Engineer: The site on our target, a DUF2007 domain-containing protein from Bacteroidota, is mostly helical and mixes greasy side chains with charged ones. A binder has to cover the first kind without cutting the second off from water or a partner.

The target sequence is: METSSNKLVTVLSSAFLHEIQIAKSKLQSEGIQSFIPDENMALIGFVENYRLQIRSFDVMRAKLILNSILE

The starting 90-residue minibinder is: SNFKLKPGMTKKEYAEAIAMLSREIAHGKSLKEKADAAQDLNRVANDMEEKYSLEEIEKVADEALELIKGDKKAEKTLKQAVRWWLEALQ

In silico complex, binder last:
């Protein structure tokens, strides 16, 4: 099992890739690296929900930032 | 936040750090101040994860809640941070 500090964790899920891409851009502007693991599958329509993932050491900061824009 | 982890922190020191950081998040004057304190709190949680079981970490968080007892905004903040961290472990 990977150590918790290297683990990728999902902080946002959406049926709409656009929403995930906006959140990714916001995290990037705050210096948080993030990933959309299913992005390539989105181009061919295979994904029901897209996920935005970050490393576990960023989860609290990312959640705080993303929740501030969802109010 | 200028918080720094140190080698050999005790459970009491972790609880004190969690309490302090929860207050900083709750009462921060800007998103940046809140986010910086949240990152420090995440580092504390991850450091504890290397040493303690989830049950032990939850007990340390409970002690931190006692240290901030009466500060309802900080209490809410700490409970929410624990929830986010636990969700991330799923």
């Amino acid at each position: 099992m990977e150590t918790s500090s290297n683990k990728l964790v999902t902080v946002l899920s959406s049926a709409f890739l656009h929403e995930i891409q906006i959140a990714k851009s916001k995290l990037q502007s705050e210096g948080i690296q993030s990933f959309i693991p299913d992005e390539n599958m989105a181009l061919i329509g295979f994904v029901e929900n897209y996920r935005l993932q970050i490393r576990s050491f960023d989860v609290m900061r990312a959640k705080l930032i993303l929740n501030s824009i969802l109010e | 936040s200028n918080f720094k982890l140190k080698p050999g922190m005790t459970k009491k020191e972790y609880a004190e750090a969690i309490a302090m950081l929860s207050r900083e998040i709750a009462h921060g004057k800007s998103l940046k101040e809140k986010a910086d304190a949240a990152q420090d709190l995440n580092r504390v949680a991850n450091d504890m994860e290397e040493k303690y079981s989830l049950e032990e970490i939850e007990k340390v968080a409970d002690e931190a809640l006692e240290l901030i007892k009466g500060d309802k905004k900080a209490e809410k903040t700490l409970k929410q941070a624990v929830r986010w961290w636990l969700e991330a472990l799923q």

Analyst: The binder meets that surface with helices 2 and 4. Every structure and change in binding here comes from prediction, not measurement.

Engineer: The first trial pairs A38W with E49L in binder helix 2. A38 rests against target M60, and E49 hydrogen-bonds to target S4. How do you rate the pair?

Analyst: Harmful, by prediction, and no reliable pose emerges. Tryptophan may be too large for the space beside target M60, and leucine cannot make the hydrogen bond, but the effects can't be separated.

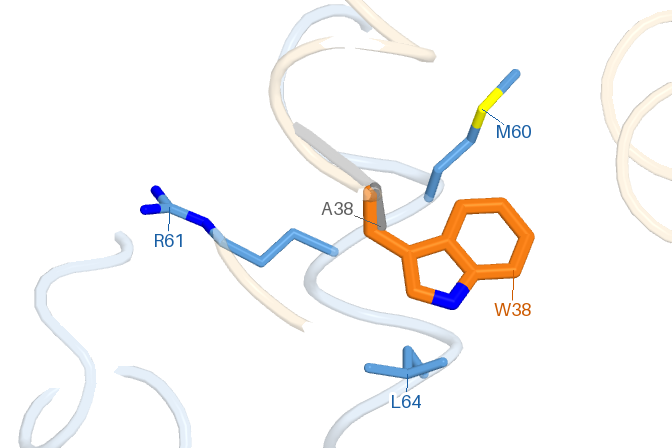
A38W is overlaid on the earlier pose near target M60, R61 and L64, with the old side chain gray, the new one orange and target residues blue. Only one of the repeated predictions is pictured each time, with dashes for its possible hydrogen bonds; some don't hold up in repeat predictions, and the text doesn't count them.

Engineer: Binder K34, in helix 2, lies against target L64. Is binding lost with K34W?

Analyst: Yes, predicted binding declines, and the binder's placement becomes uncertain. Lysine's flexible chain may fit along the leucine where a rigid ring cannot.

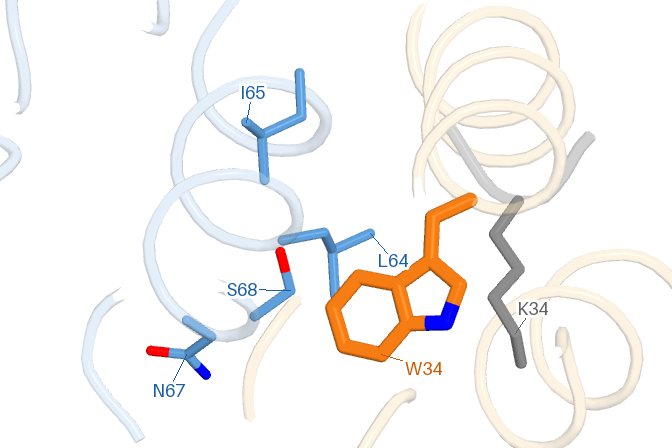
K34W is shown with target L64, I65, N67 and S68.

Engineer: Binder K6 sits in a loop with no lasting target contact. Is binding lower or higher after K6Q?

Analyst: Neither; it is computed to be essentially the same, though the pose is doubtful. That fits a position away from the interface. The starting design remains the best design so far.

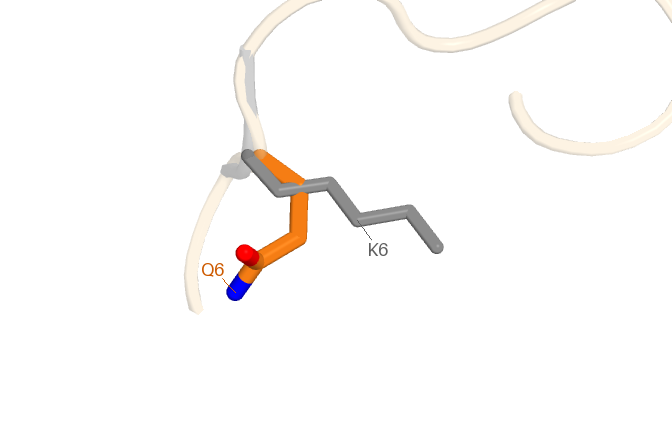
K6Q is overlaid on the earlier pose, with no target residue near enough to draw.

Engineer: In helix 2, binder N42 touches target F57 and M60 and hydrogen-bonds to the backbone of target V59 and M60. How would binding shift with N42F?

Analyst: It is expected to weaken, with no dependable pose. Phenylalanine cannot make those hydrogen bonds, which probably matters more than any added greasy surface.

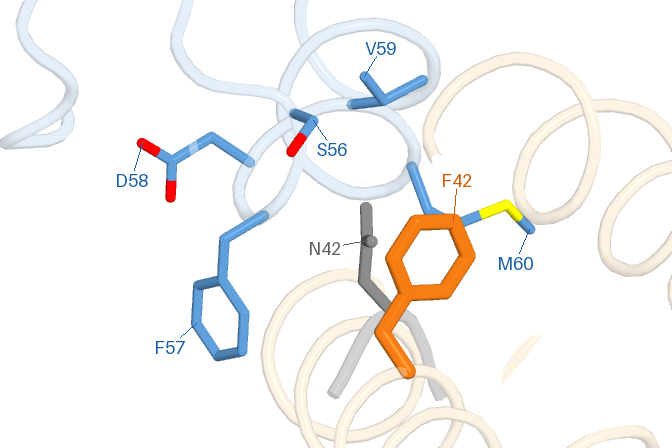
N42F is shown with target residues S56 through M60.

Engineer: Its neighbour L41 also touches target M60. Any binding benefit from L41A?

Analyst: None; it's a predicted liability. The geometry is unresolved, but shortening the leucine plausibly removes part of the methionine's hydrophobic cover.

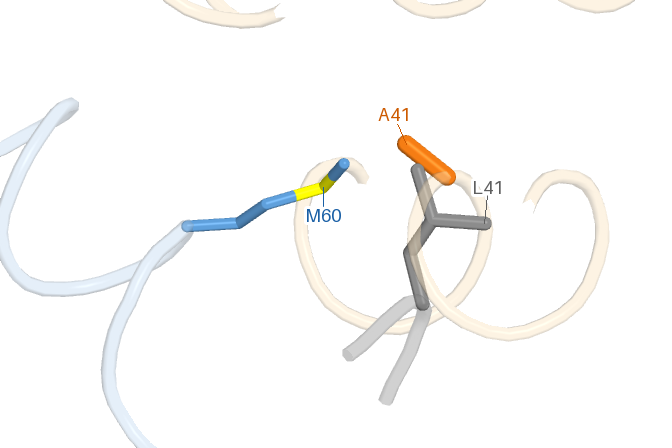
L41A is shown with target M60.

Engineer: In helix 2, binder K32 has no consistent target contact, and A45 just grazes target M60. Does the variant with K32R and A45F bind more tightly than the best design so far?

Analyst: Yes, far more tightly in the prediction, and both mutations carry forward. F45 packs against target M60, while R32 still has no regular partner. The salt bridge from binder E87 to target K63 is lost. An aromatic ring suits methionine's polarizable side chain and may explain the gain, but neither mutation is tested alone.

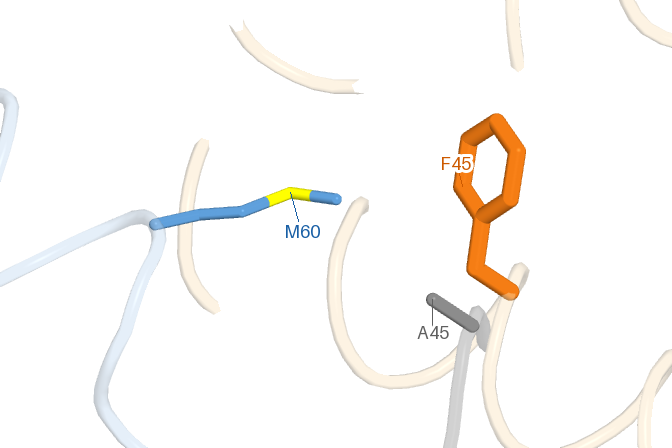
A45F is shown with target M60.

Engineer: Binder A35, in helix 2, sits against target R61 and I65. Rate A35W as a change to binding.

Analyst: Very harmful, the prediction says, and it offers no trustworthy pose. The helices probably approach too closely here to admit tryptophan.

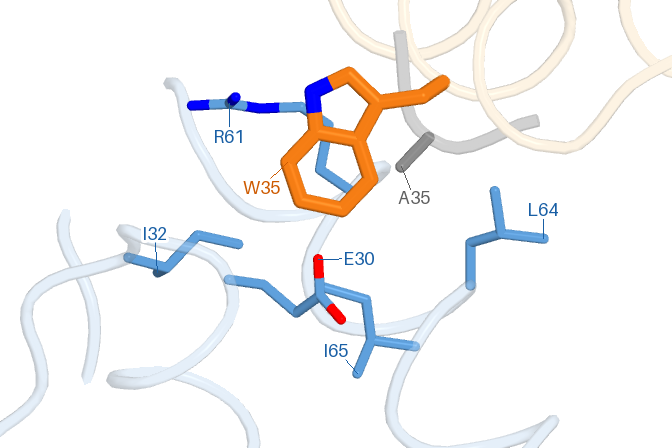
A35W is shown with target E30, I32, R61, L64 and I65.

Engineer: Binder E49 now only brushes target S4. Is binding lost with E49S?

Analyst: No, predicted binding is preserved. Serine makes no stable contact, suggesting that the glutamate contributes little in this design. The mutation isn't kept.

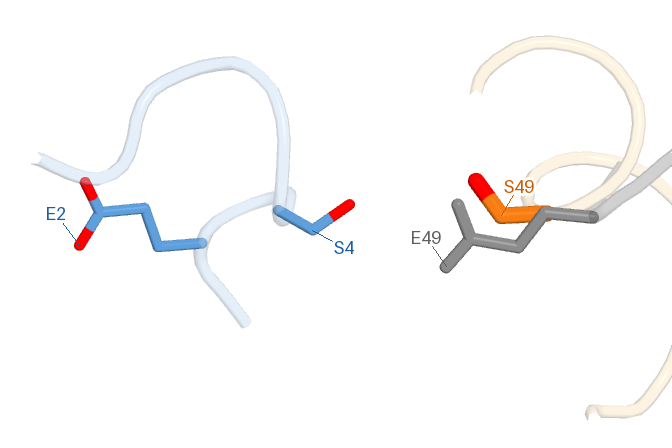
E49S is shown with target E2 and S4.

Engineer: Binder I25, in helix 1, hardly reaches target L64, while A35 meets target R61 and I65. Is binding lower or higher after I25F with A35E?

Analyst: Much lower, as modelled, with no clear placement. Glutamate might seem a partner for the arginine, but like tryptophan it may crowd the spot. I25F could also be responsible.

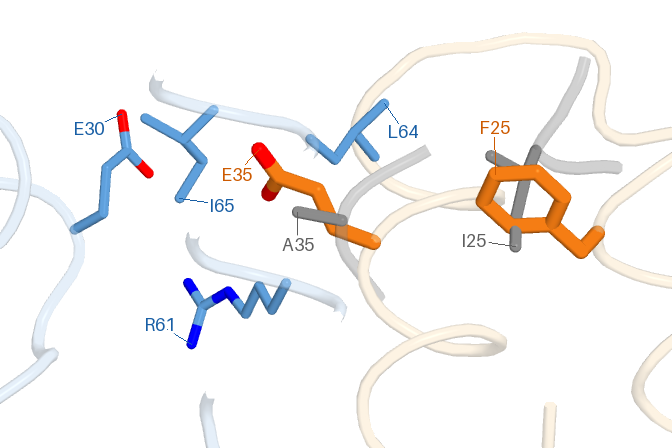
A35E and I25F are shown with target E30, R61, L64 and I65.

Engineer: On helix 4, binder W84 lies across target K63 and L64. How would binding shift with W84Y?

Analyst: It is predicted to weaken. Tyrosine keeps the contact with target K63 and hydrogen-bonds to target N67, and binder A38 picks up target R61. But this position no longer covers target L64, and the new contacts apparently don't repay that loss.

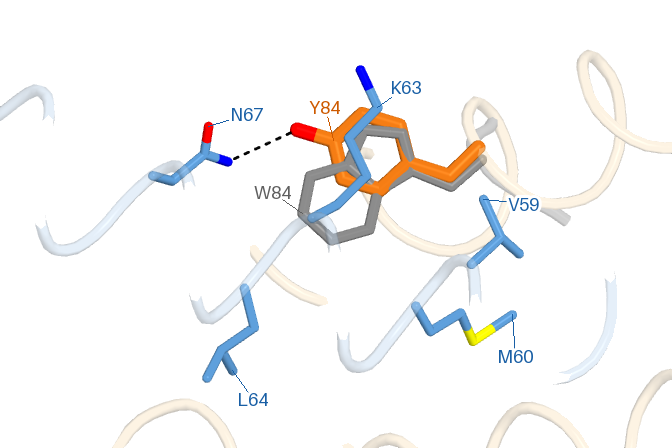
W84Y is shown with target V59, M60, K63, L64 and N67.

Engineer: Binder L31, in helix 2, currently leans on target I65. Any benefit from L31T?

Analyst: None. It's a large computed liability, and the pose is unsettled. Threonine is shorter, more polar and less suited to helices, so it may spoil both the hydrophobic contact and its support.

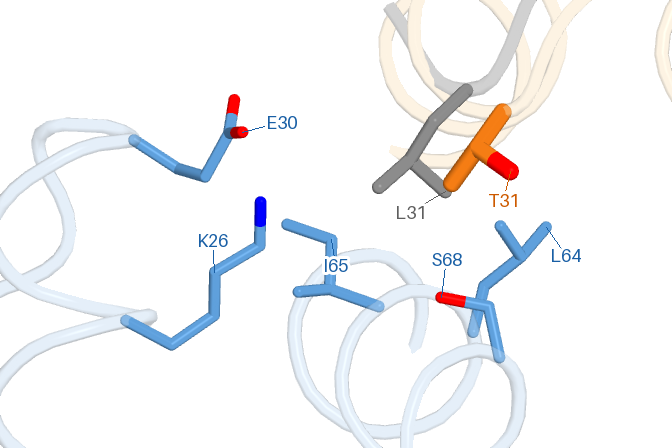
L31T is shown with target K26, E30, L64, I65 and S68.

Engineer: Binder A38 still rests on target M60. Does the A38P variant bind more tightly?

Analyst: No; modelled binding is far weaker, with no convincing arrangement. Proline lacks the backbone hydrogen a helix needs and probably distorts helix 2 where it crosses the site.

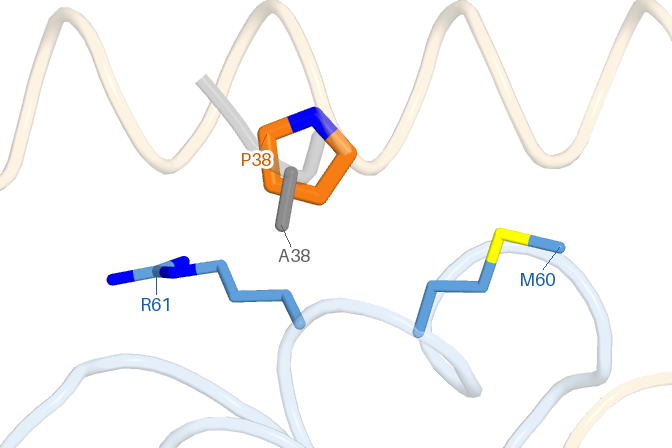
A38P is shown with target M60 and R61.

Engineer: Binder A81 touches target M60 from helix 4. How do you rate A81M?

Analyst: Beneficial, by prediction, and it joins the best design so far. M81 reaches both M60 and L64 on the target. Binder Q39 also gains a hydrogen bond to target R61, and W84 meets target N67. The flexible, nonpolar chain likely fills space that alanine leaves empty.

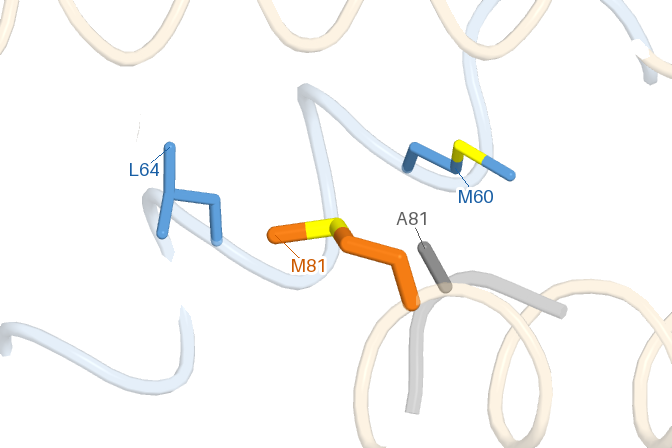
A81M is shown with target M60 and L64.

Engineer: Binder N42 now hydrogen-bonds to the target backbone at S56, V59 and M60, while touching F57 and M60. Is binding lost with N42V?

Analyst: Yes, predicted binding falls sharply. Valine keeps the packing but none of those hydrogen bonds. Binder Q39 leaves target R61 for F57, which binder R43 also meets, and E49 hydrogen-bonds to target S4. Together with N42F, this suggests that the target's backbone needs a polar partner here.

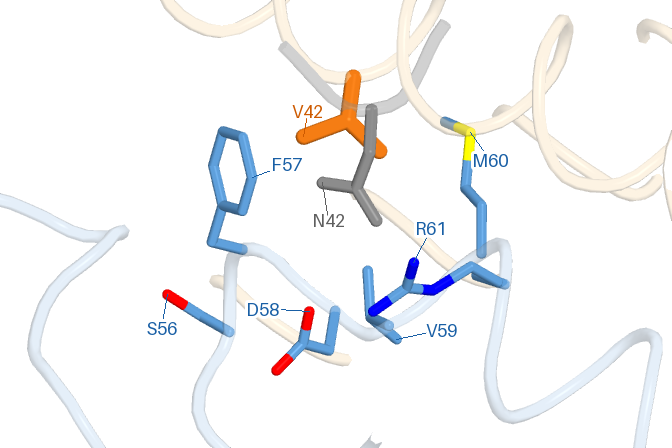
N42V is shown with target residues S56 through R61.

Engineer: Binder M81 contacts target M60 and L64, and W84 contacts target K63, L64 and N67. Is binding lower or higher after M81H with W84L?

Analyst: Far lower, as computed, and the binder can't be placed with confidence. A more polar histidine and a smaller leucine may together undo helix 4's cover of target L64, though each one's share is unknown.

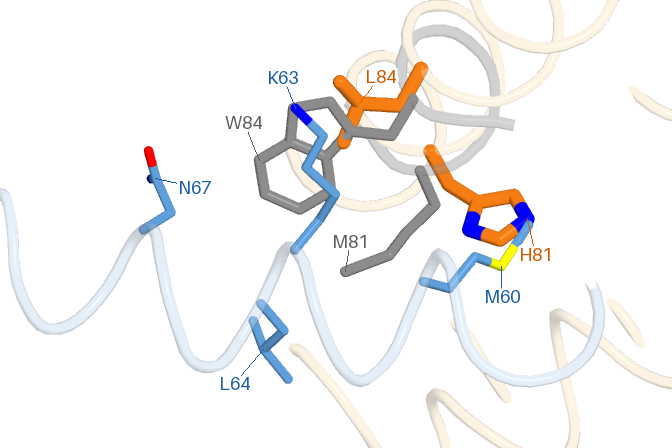
W84L and M81H are overlaid on the earlier pose near target M60, K63, L64 and N67.

Engineer: Binder N46, in helix 2, skims target S56 and F57. How would binding shift with N46D?

Analyst: It is expected to strengthen, and the mutation is kept. D46 settles against target S5, binder I25 packs against target L64, and E49 hydrogen-bonds to target S4. Binder N42 loses its bond to target S56. A small repositioning may help, but the contacts don't clearly explain the gain.

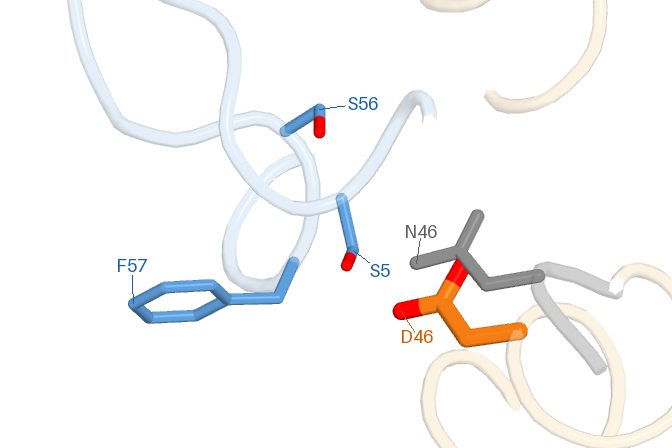
N46D is shown with target S5, S56 and F57.

Engineer: Binder L89, in helix 4, makes a backbone hydrogen bond to target K7. Any benefit from L89E?

Analyst: No predicted benefit and no harm, so leucine stays. The bond persists, presumably because it doesn't depend on the side chain, while binder L31 shifts from target I65 to S68.

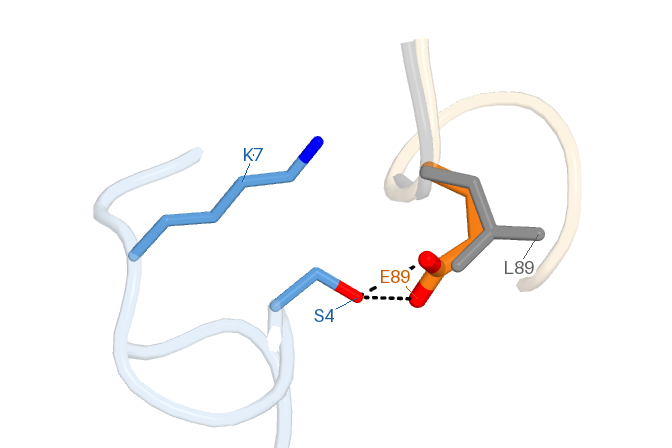
L89E is shown with target S4 and K7.

Engineer: Which design is best overall?

Analyst: The one carrying K32R, A45F, N46D and A81M. It is predicted to bind far better than the start, with a confidently modelled interface.

Its sequence is: SNFKLKPGMTKKEYAEAIAMLSREIAHGKSLREKADAAQDLNRVFDDMEEKYSLEEIEKVADEALELIKGDKKAEKTLKQMVRWWLEALQ

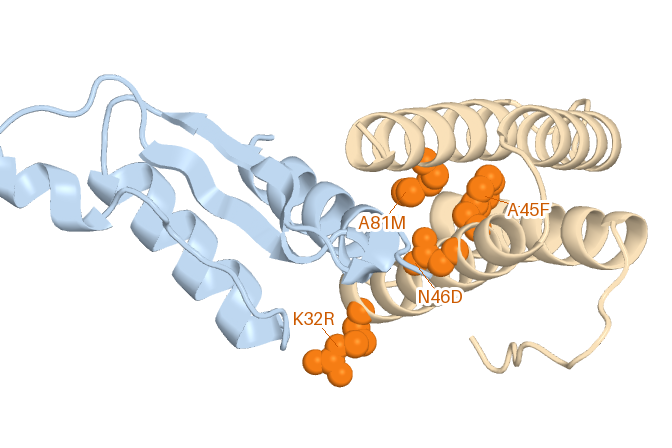
The final complex shows the target in pale blue and the binder in pale orange, with side chains that differ from the start as orange spheres.

Engineer: So what does this target want from a binder?

Analyst: The predictions favor a hydrophobic enclosure for target M60, built from binder A38, L41, F45, M81 and W85. Next to it, binder I25, M81 and the broad ring of W84 cover target L64, while binder L31 meets target I65. Amid that packing, they favor asparagine at binder position 42 to hydrogen-bond with the target backbone. They also prefer aspartate to asparagine at 46, for less clear reasons.

On the binder, they favor keeping 35 and 38 small, and avoiding proline at 38, tryptophan at 34, nonpolar replacements at 42 and smaller side chains at 31, 41 and 84. Positions 6, 49 and 89 each tolerate the polar substitution tried, without a predicted gain.